Engineer: The target is ClpS from an Armatimonadota bacterium, an adaptor that delivers proteins to the ATP-dependent Clp protease. Where does our nanobody sit on it?

Target sequence: MSVAEMRTGTATDERQDTGTDAGLTLPRKVVLHNCSCHTFQQVIVALVKSLNMSTDQAEQLAWMVHLTGAAVVYEGDVERCELIASQIEAWAGPGSTGLPLKVTVEE

Starting nanobody: QVQLQESGGGLVQAGGSLRLSCAASGSVSSLKLLGWYRQAPGKQREFVAISHGEKTKYAGSVKGRFTISRDNAKNTVYLQMNSLEPEDTAVYYCNVLQNNILYWGQGTQVTVSA

A model of the two together, with the target as the first chain:
Amino acid sequence: MSVAEMRTGTATDERQDTGTDAGLTLPRKVVLHNCSCHTFQQVIVALVKSLNMSTDQAEQLAWMVHLTGAAVVYEGDVERCELIASQIEAWAGPGSTGLPLKVTVEE
Amino acid sequence: QVQLQESGGGLVQAGGSLRLSCAASGSVSSLKLLGWYRQAPGKQREFVAISHGEKTKYAGSVKGRFTISRDNAKNTVYLQMNSLEPEDTAVYYCNVLQNNILYWGQGTQVTVSA
């Protein structure tokens, strides 16, 4: 019986099977939300480090978030968006309240 | 592509007023986040004013003297500068953030003599 050749699978399905086409057909948005718990500088650093954007662009996005409550900072496949959102939270660190910067992945 | 052109700069005596204009052209959609910055000789560019919708913020050094406004029908942003001081001497730049792309104008010189 040749069922053994299907095994596995095990090595293949982890890690890279996800979203072969899902990221291309279902774009997601990384959305940064306003909070009073992080400084402009903390937000700017997080955006620069996570997205390799210029400090000028990061500052303008920080202003957008401050004035309107939220801004889309990246759009792409879901796995990339989740990675970027995680990196933004990590680089921003805890705010004055101890809470992380609010970053979501949205449709 | 968005192109920005500032105008209205010039030489003015202290206490005077100027109105800067920033006309946007090209593939302009609704103007959303609009800003004014300035750069004096030997200094880094600094924030002056920013606007989104009805909301505005100003640098402390210009608050009460400068007013940002917009005419969406003409895709134009203004900076009304009153009670000018020699320390306001700089090249003034407008910018626009549209579709997560930041566009800058070429700058207009403002010189305030004592």

Analyst: It covers a helical surface from target Asp56 to Thr68 and reaches a neighbouring strand, using its CDR loops and framework. Numbering is sequential along each chain, not an antibody scheme. All structures and binding effects here are computational predictions, with no experimental measurements behind them.

Engineer: What does Leu33→Ile + Asn100→Leu do to the nanobody?

Analyst: Leu33 in CDR1 rests against target Gln60 and Met64. Asn100 in CDR3 hydrogen-bonds to the target's Val72 backbone and, through its own backbone, to Gln57. The pair is predicted to diminish binding sharply. No reliable pose emerges, and either substitution could be responsible.

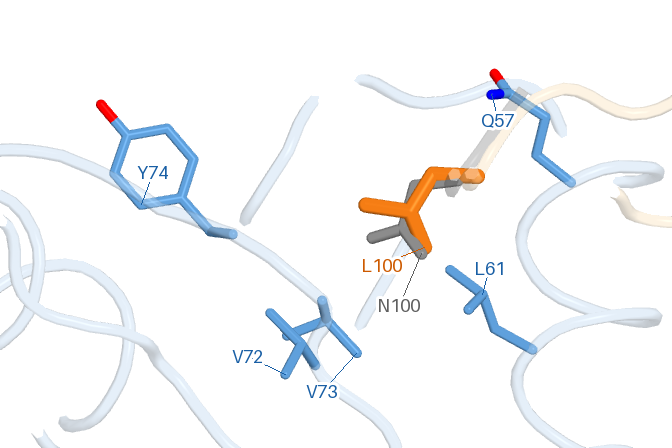
Asn100→Leu near target Gln57, Leu61 and Val72 to Tyr74, with the old side chain gray, the new one orange and target residues blue. Only one of the repeated predictions is pictured each time, with dashes for its possible hydrogen bonds; the text counts only contacts that most of the models share.

Engineer: And Lys55→Tyr + Leu102→Lys?

Analyst: Lys55 in CDR2 lies against target Leu67 and hydrogen-bonds to its backbone, while Leu102 in CDR3 contacts target Asp56 and Gln60. This mutant is a much poorer predicted binder, with no dependable placement. Two contact points change together, so their effects cannot be separated.

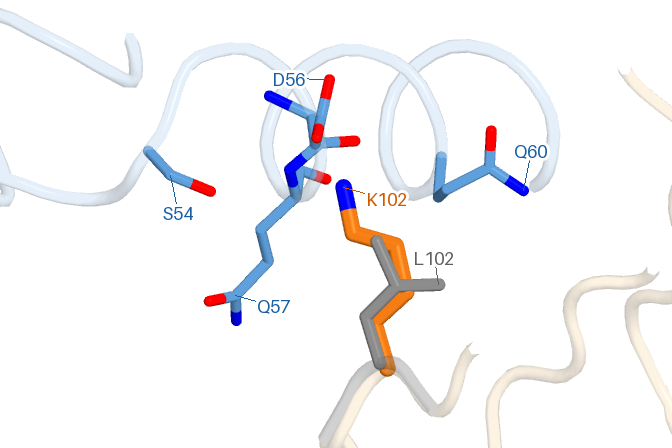
Leu102→Lys beside target Ser54, Asp56, Gln57 and Gln60.

Engineer: What about Leu102→Ala alone?

Analyst: That shortens the side chain covering target Asp56 and Gln60. It is predicted to be highly damaging, and the pose becomes uncertain. Even polar residues have carbon surfaces to pack against, and alanine probably cannot reach them.

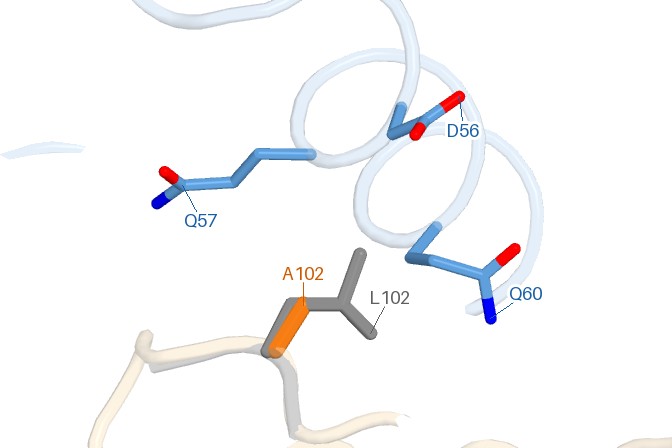
Leu102→Ala with target Asp56, Gln57 and Gln60.

Engineer: And Asn100→Leu alone?

Analyst: This replaces the amide that bonds to the target's Val72 backbone. The mutant is predicted to bind better and becomes the running best. Leu100 keeps the backbone bond to target Gln57 and nestles against Leu61 and Val73. Burying those hydrophobic surfaces apparently outweighs the lost hydrogen bond. It also points to Leu33→Ile as the problem in the earlier pair.

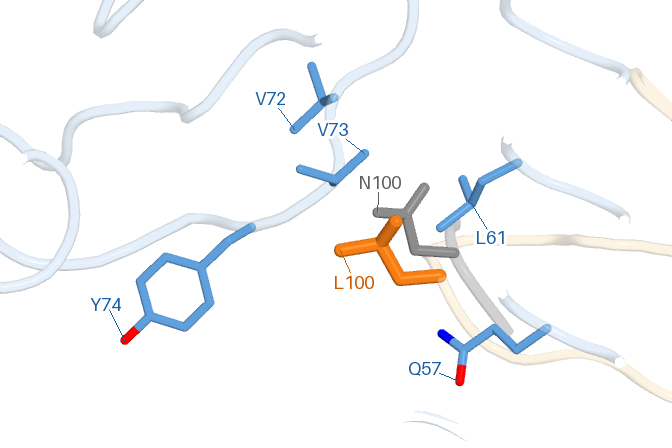
Asn100→Leu among target Gln57, Leu61 and Val72 to Tyr74.

Engineer: With Leu100 carried forward, how does Leu33→Asn + Lys55→Ile fare?

Analyst: The old residues touch target Gln60 and Met64, and Leu67, respectively. Predicted binding is far worse, with no convincing pose. Asparagine makes a hydrophobic contact polar and isoleucine removes a side-chain hydrogen-bond donor; either might matter.

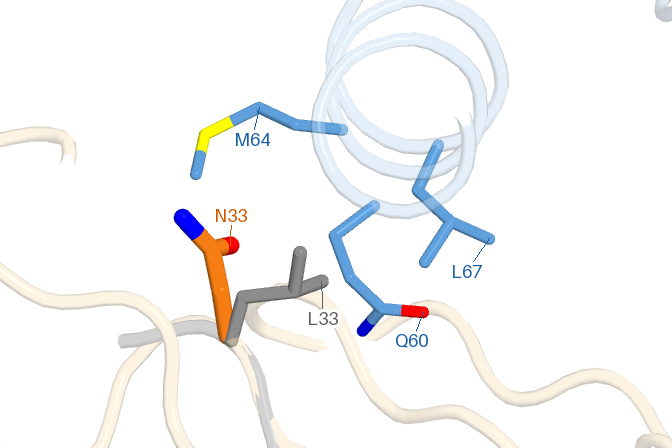
Leu33→Asn near target Gln60, Met64 and Leu67.

Engineer: What about Leu102→Ile?

Analyst: Leucine, lying over target Asp56 and Gln60, gives way to its isomer. The swap is predicted to diminish binding greatly, and the nanobody finds no settled position. Isoleucine is similarly hydrophobic but branches closer to the backbone, so shape seems to count here as well as size.

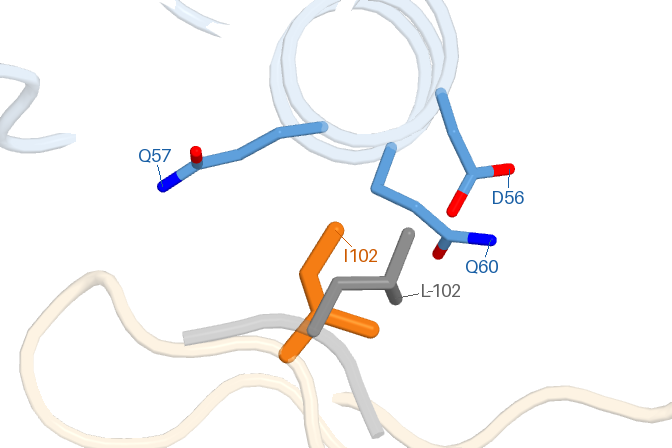
Leu102→Ile beside target Asp56, Gln57 and Gln60.

Engineer: And Lys55→Glu?

Analyst: This reverses the charge of the residue bonded to the target's Leu67 backbone. It is predicted to be severely damaging and gives no trustworthy pose. Lysine can donate a hydrogen bond to a backbone carbonyl, whereas charged glutamate cannot, which may explain the loss.

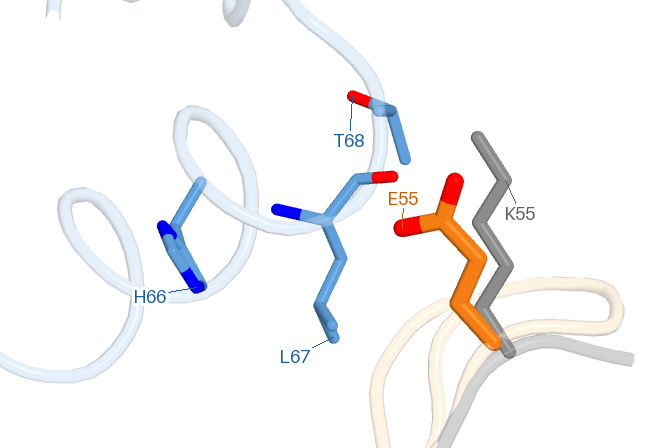
Lys55→Glu near target His66, Leu67 and Thr68.

Engineer: What happens with Leu100→Phe + Leu102→Phe?

Analyst: Leu100 contacts target Gln57, Leu61 and Val73, and Leu102 covers Asp56 and Gln60. The mutant is predicted to bind much worse, without a clear docking position. Rigid rings may crowd the interface, though neither is examined alone.

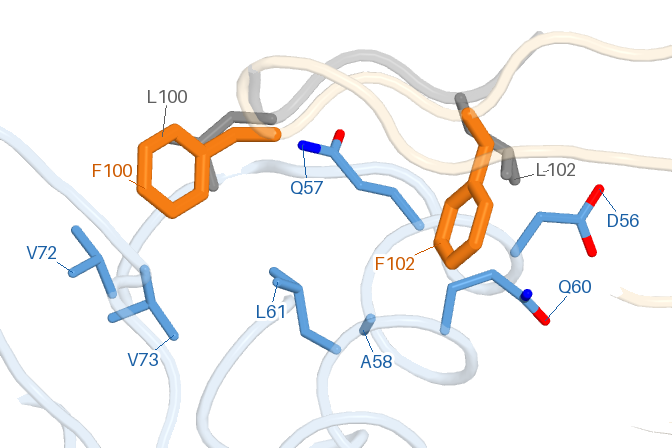
Leu100→Phe + Leu102→Phe with target Asp56, Gln57, Ala58, Gln60, Leu61, Val72 and Val73.

Engineer: And Asn95→His?

Analyst: Asn95 in CDR3 hydrogen-bonds to target Gln60. Histidine makes a far poorer predicted binder. It keeps that bond and adds packing on Gln60, but the nanobody's Tyr37, Ile50 and Trp104 lose their packing against target Gln60, Leu67 and Asp56, respectively. The larger ring probably nudges the surfaces apart, so a local gain costs contacts elsewhere.

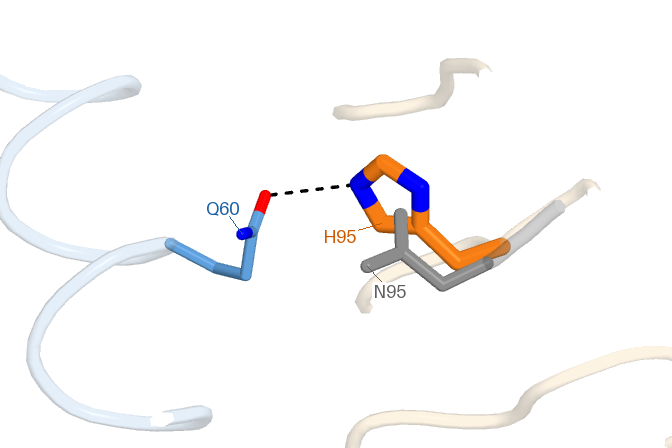
Asn95→His next to target Gln60.

Engineer: How about Leu100→Ser + Leu102→Phe?

Analyst: These again replace the leucines against target Leu61 and Val73 and against Asp56 and Gln60. The combination is predicted to be very damaging, leaving the pose unresolved. Serine offers little hydrophobic surface and phenylalanine may fit badly, but the blame cannot be divided.

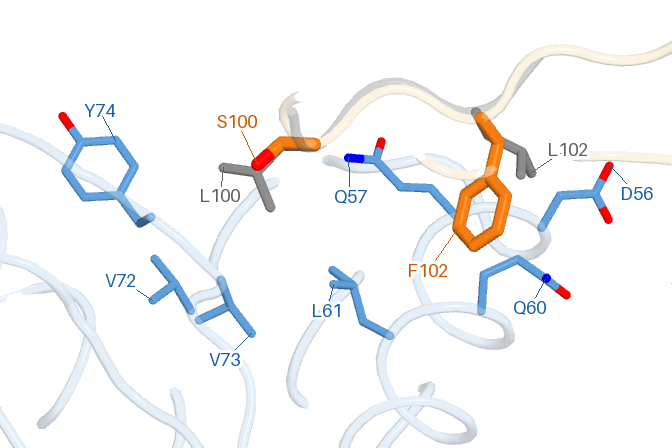
Leu100→Ser + Leu102→Phe with target Asp56, Gln57, Gln60, Leu61 and Val72 to Tyr74.

Engineer: And Leu100→Gly?

Analyst: That removes the side chain touching target Leu61 and Val73. It is predicted to diminish binding steeply, and no credible pose remains. Glycine could still make the backbone bond to target Gln57, but it offers neither leucine's packing nor asparagine's side-chain bond, and may loosen the loop.

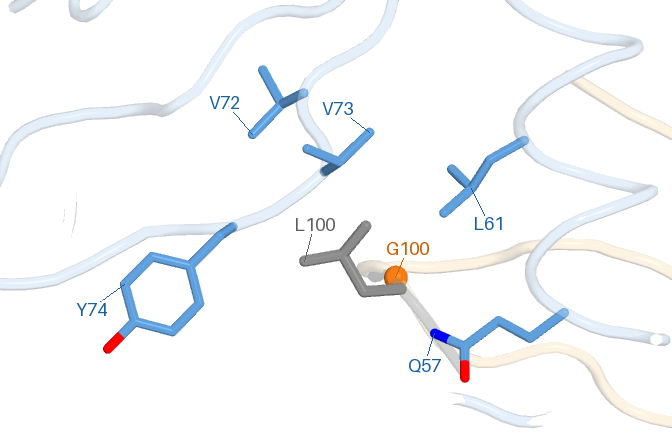
Leu100→Gly near target Gln57, Leu61 and Val72 to Tyr74.

Engineer: What does Ser51→Gln do?

Analyst: Ser51 in CDR2 only grazes target Leu67. The mutant is predicted to bind worse. Glutamine is just as marginal a contact, while the nanobody's Leu97 loses its packing against target Gln60. An indirect shift is possible, but the contacts don't reveal how it would arise.

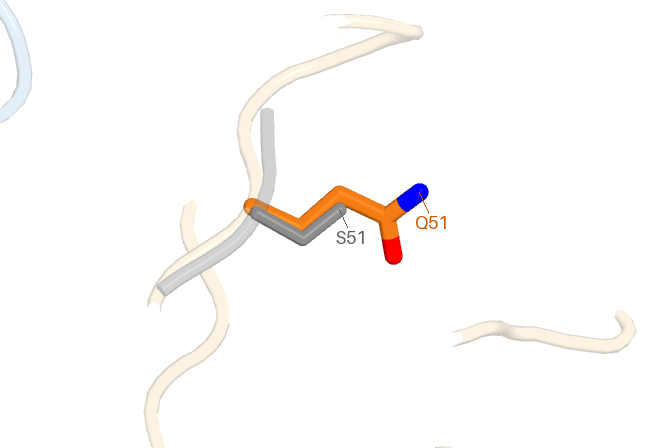
Ser51→Gln, with no target residue close enough to draw.

Engineer: And Leu33→Met?

Analyst: Leu33 sits against target Gln60 and Met64. Methionine there is predicted to be strongly damaging. It keeps both contacts and also reaches target Trp63 and Leu67, yet framework Tyr37 loses its hydrogen bond to target Glu59. Touching more residues need not mean fitting better, and leucine's particular shape seems to suit this spot.

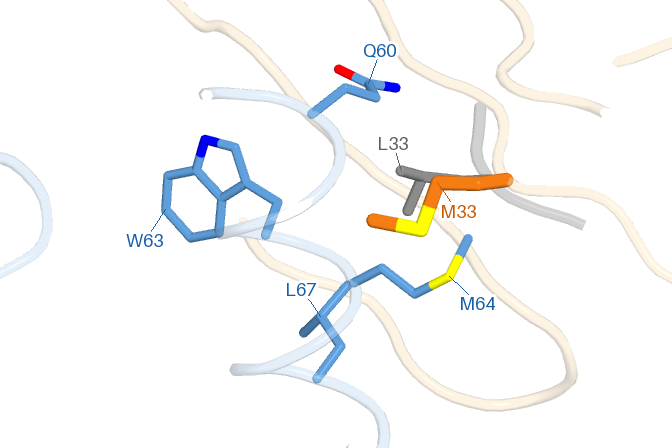
Leu33→Met among target Gln60, Trp63, Met64 and Leu67.

Engineer: What about Lys55→Met?

Analyst: Lysine both leans on target Leu67 and bonds to its backbone. The mutant is a much poorer predicted binder and cannot be placed reliably. Methionine retains a long, flexible chain but lacks the amino group. Together with the glutamate result, that suggests the charged donor is what matters.

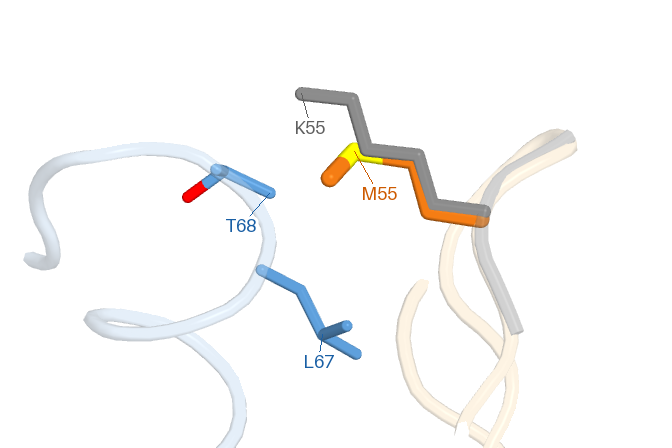
Lys55→Met beside target Leu67 and Thr68.

Engineer: And Leu97→Ile + Leu102→Ile?

Analyst: Leu97 in CDR3 lies against target Gln60 and Leu61, and Leu102 against Asp56 and Gln60. The pair is predicted to bind far worse, with no firm pose. Leu102→Ile does that by itself, so we learn little about position 97.

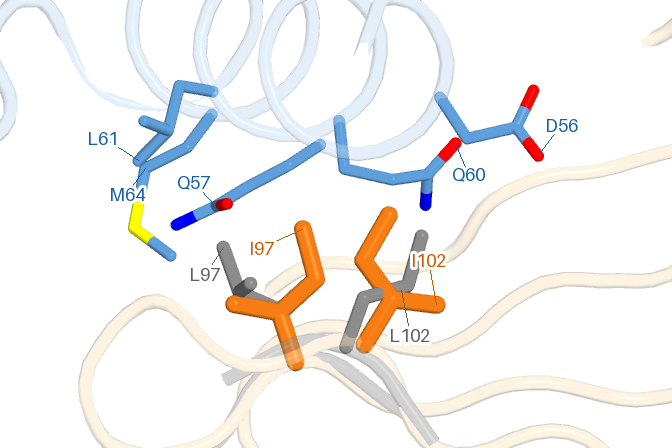
Leu97→Ile + Leu102→Ile with target Asp56, Gln57, Gln60, Leu61 and Met64.

Engineer: How does Leu100→Lys fare?

Analyst: It replaces the leucine nestled against target Leu61 and Val73. Predicted binding is greatly diminished, and the placement is unreliable. A long, charged side chain is probably ill suited to this hydrophobic patch, which accepts the compact, neutral leucine and asparagine.

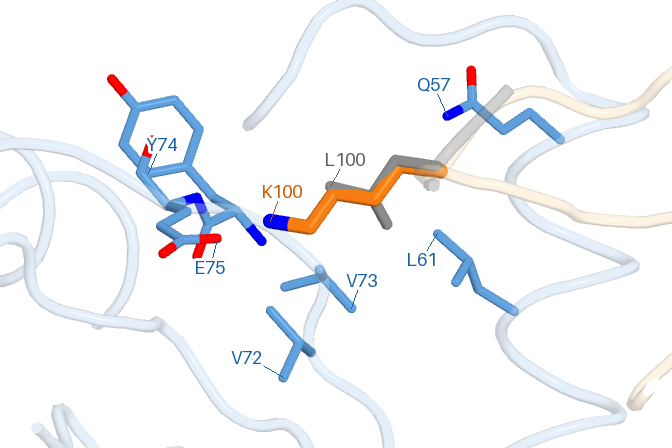
Leu100→Lys near target Gln57, Leu61 and Val72 to Glu75.

Engineer: And Lys57→Glu + Ile101→Val?

Analyst: In the running best, the nanobody's Lys57 in CDR2 touches target Trp63 and Leu67, while Ile101 in CDR3 has no persistent target contact. The pair is predicted to be advantageous and becomes the running best. Glu57 touches only Trp63, Val101 still makes no lasting contact, and Leu100 slips off target Leu61. These contacts don't explain the gain, and neither substitution can be credited alone.

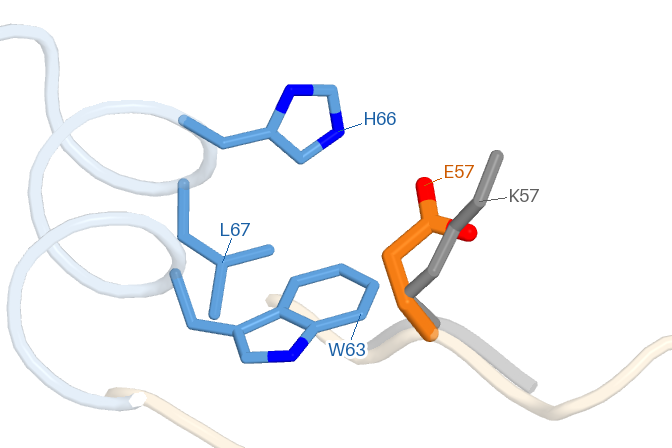
Lys57→Glu beside target Trp63, His66 and Leu67.

Engineer: Keeping both, what does His52→Thr do?

Analyst: His52 in CDR2 contacts target Met64, Leu67 and Thr68. The substitution is predicted to boost binding, giving a new running best. Thr52 touches only Leu67, but Leu100 regains its contact with target Leu61. The smaller side chain may let the nanobody settle more comfortably against the helix.

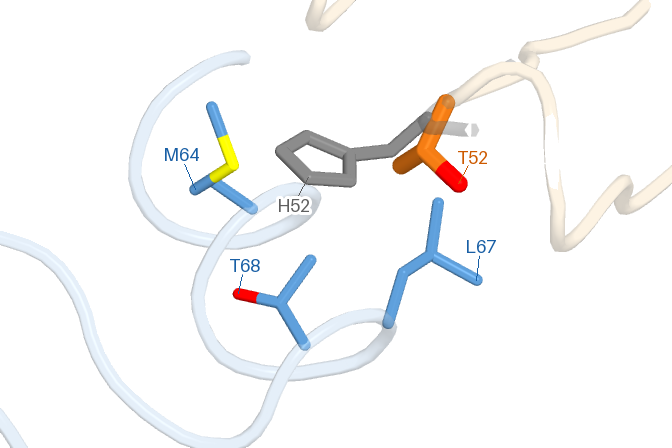
His52→Thr near target Met64, Leu67 and Thr68.

Engineer: Which design is best overall?

Analyst: That one, carrying His52→Thr + Lys57→Glu + Asn100→Leu + Ile101→Val. It is predicted to bind far better than the starting nanobody, and its interface is modelled with confidence.

Final nanobody: QVQLQESGGGLVQAGGSLRLSCAASGSVSSLKLLGWYRQAPGKQREFVAISTGEKTEYAGSVKGRFTISRDNAKNTVYLQMNSLEPEDTAVYYCNVLQNLVLYWGQGTQVTVSA

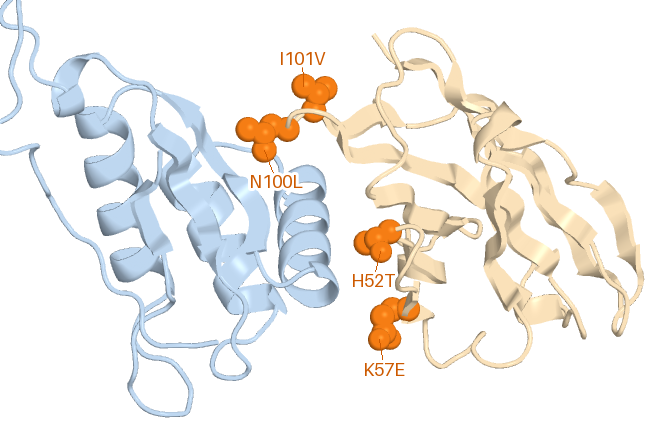
The whole final complex, with the target pale blue, the binder pale orange and side chains that differ from the start as orange spheres.

Engineer: So what does this target want from a binder?

Analyst: The predictions favor a close fit around target Gln60, with the binder's Leu33, Leu97 and Leu102 packing against it and the compact Asn95 supplying a hydrogen bond. Leucine is also preferred at binder position 100, against target Leu61 and Val73. At target Leu67, they favor Lys55 as a donor to the backbone and the smaller threonine at position 52. Glu57 and Val101 are supported only as a pair.

The framework contributes too, though these residues are never varied: Tyr37 bonds to target Glu59 and Gln60, Arg45 forms a salt bridge with Asp56, Trp104 rests on Asp56, and Phe47 joins CDR2's Ile50 against Trp63.

The predictions argue against replacing Lys55, enlarging Ser51 or Asn95, putting glycine or lysine at position 100, or shortening Leu102. Even conservative swaps at Leu33 and Leu102 fare badly, so this surface appears to want the right shape as much as hydrophobicity.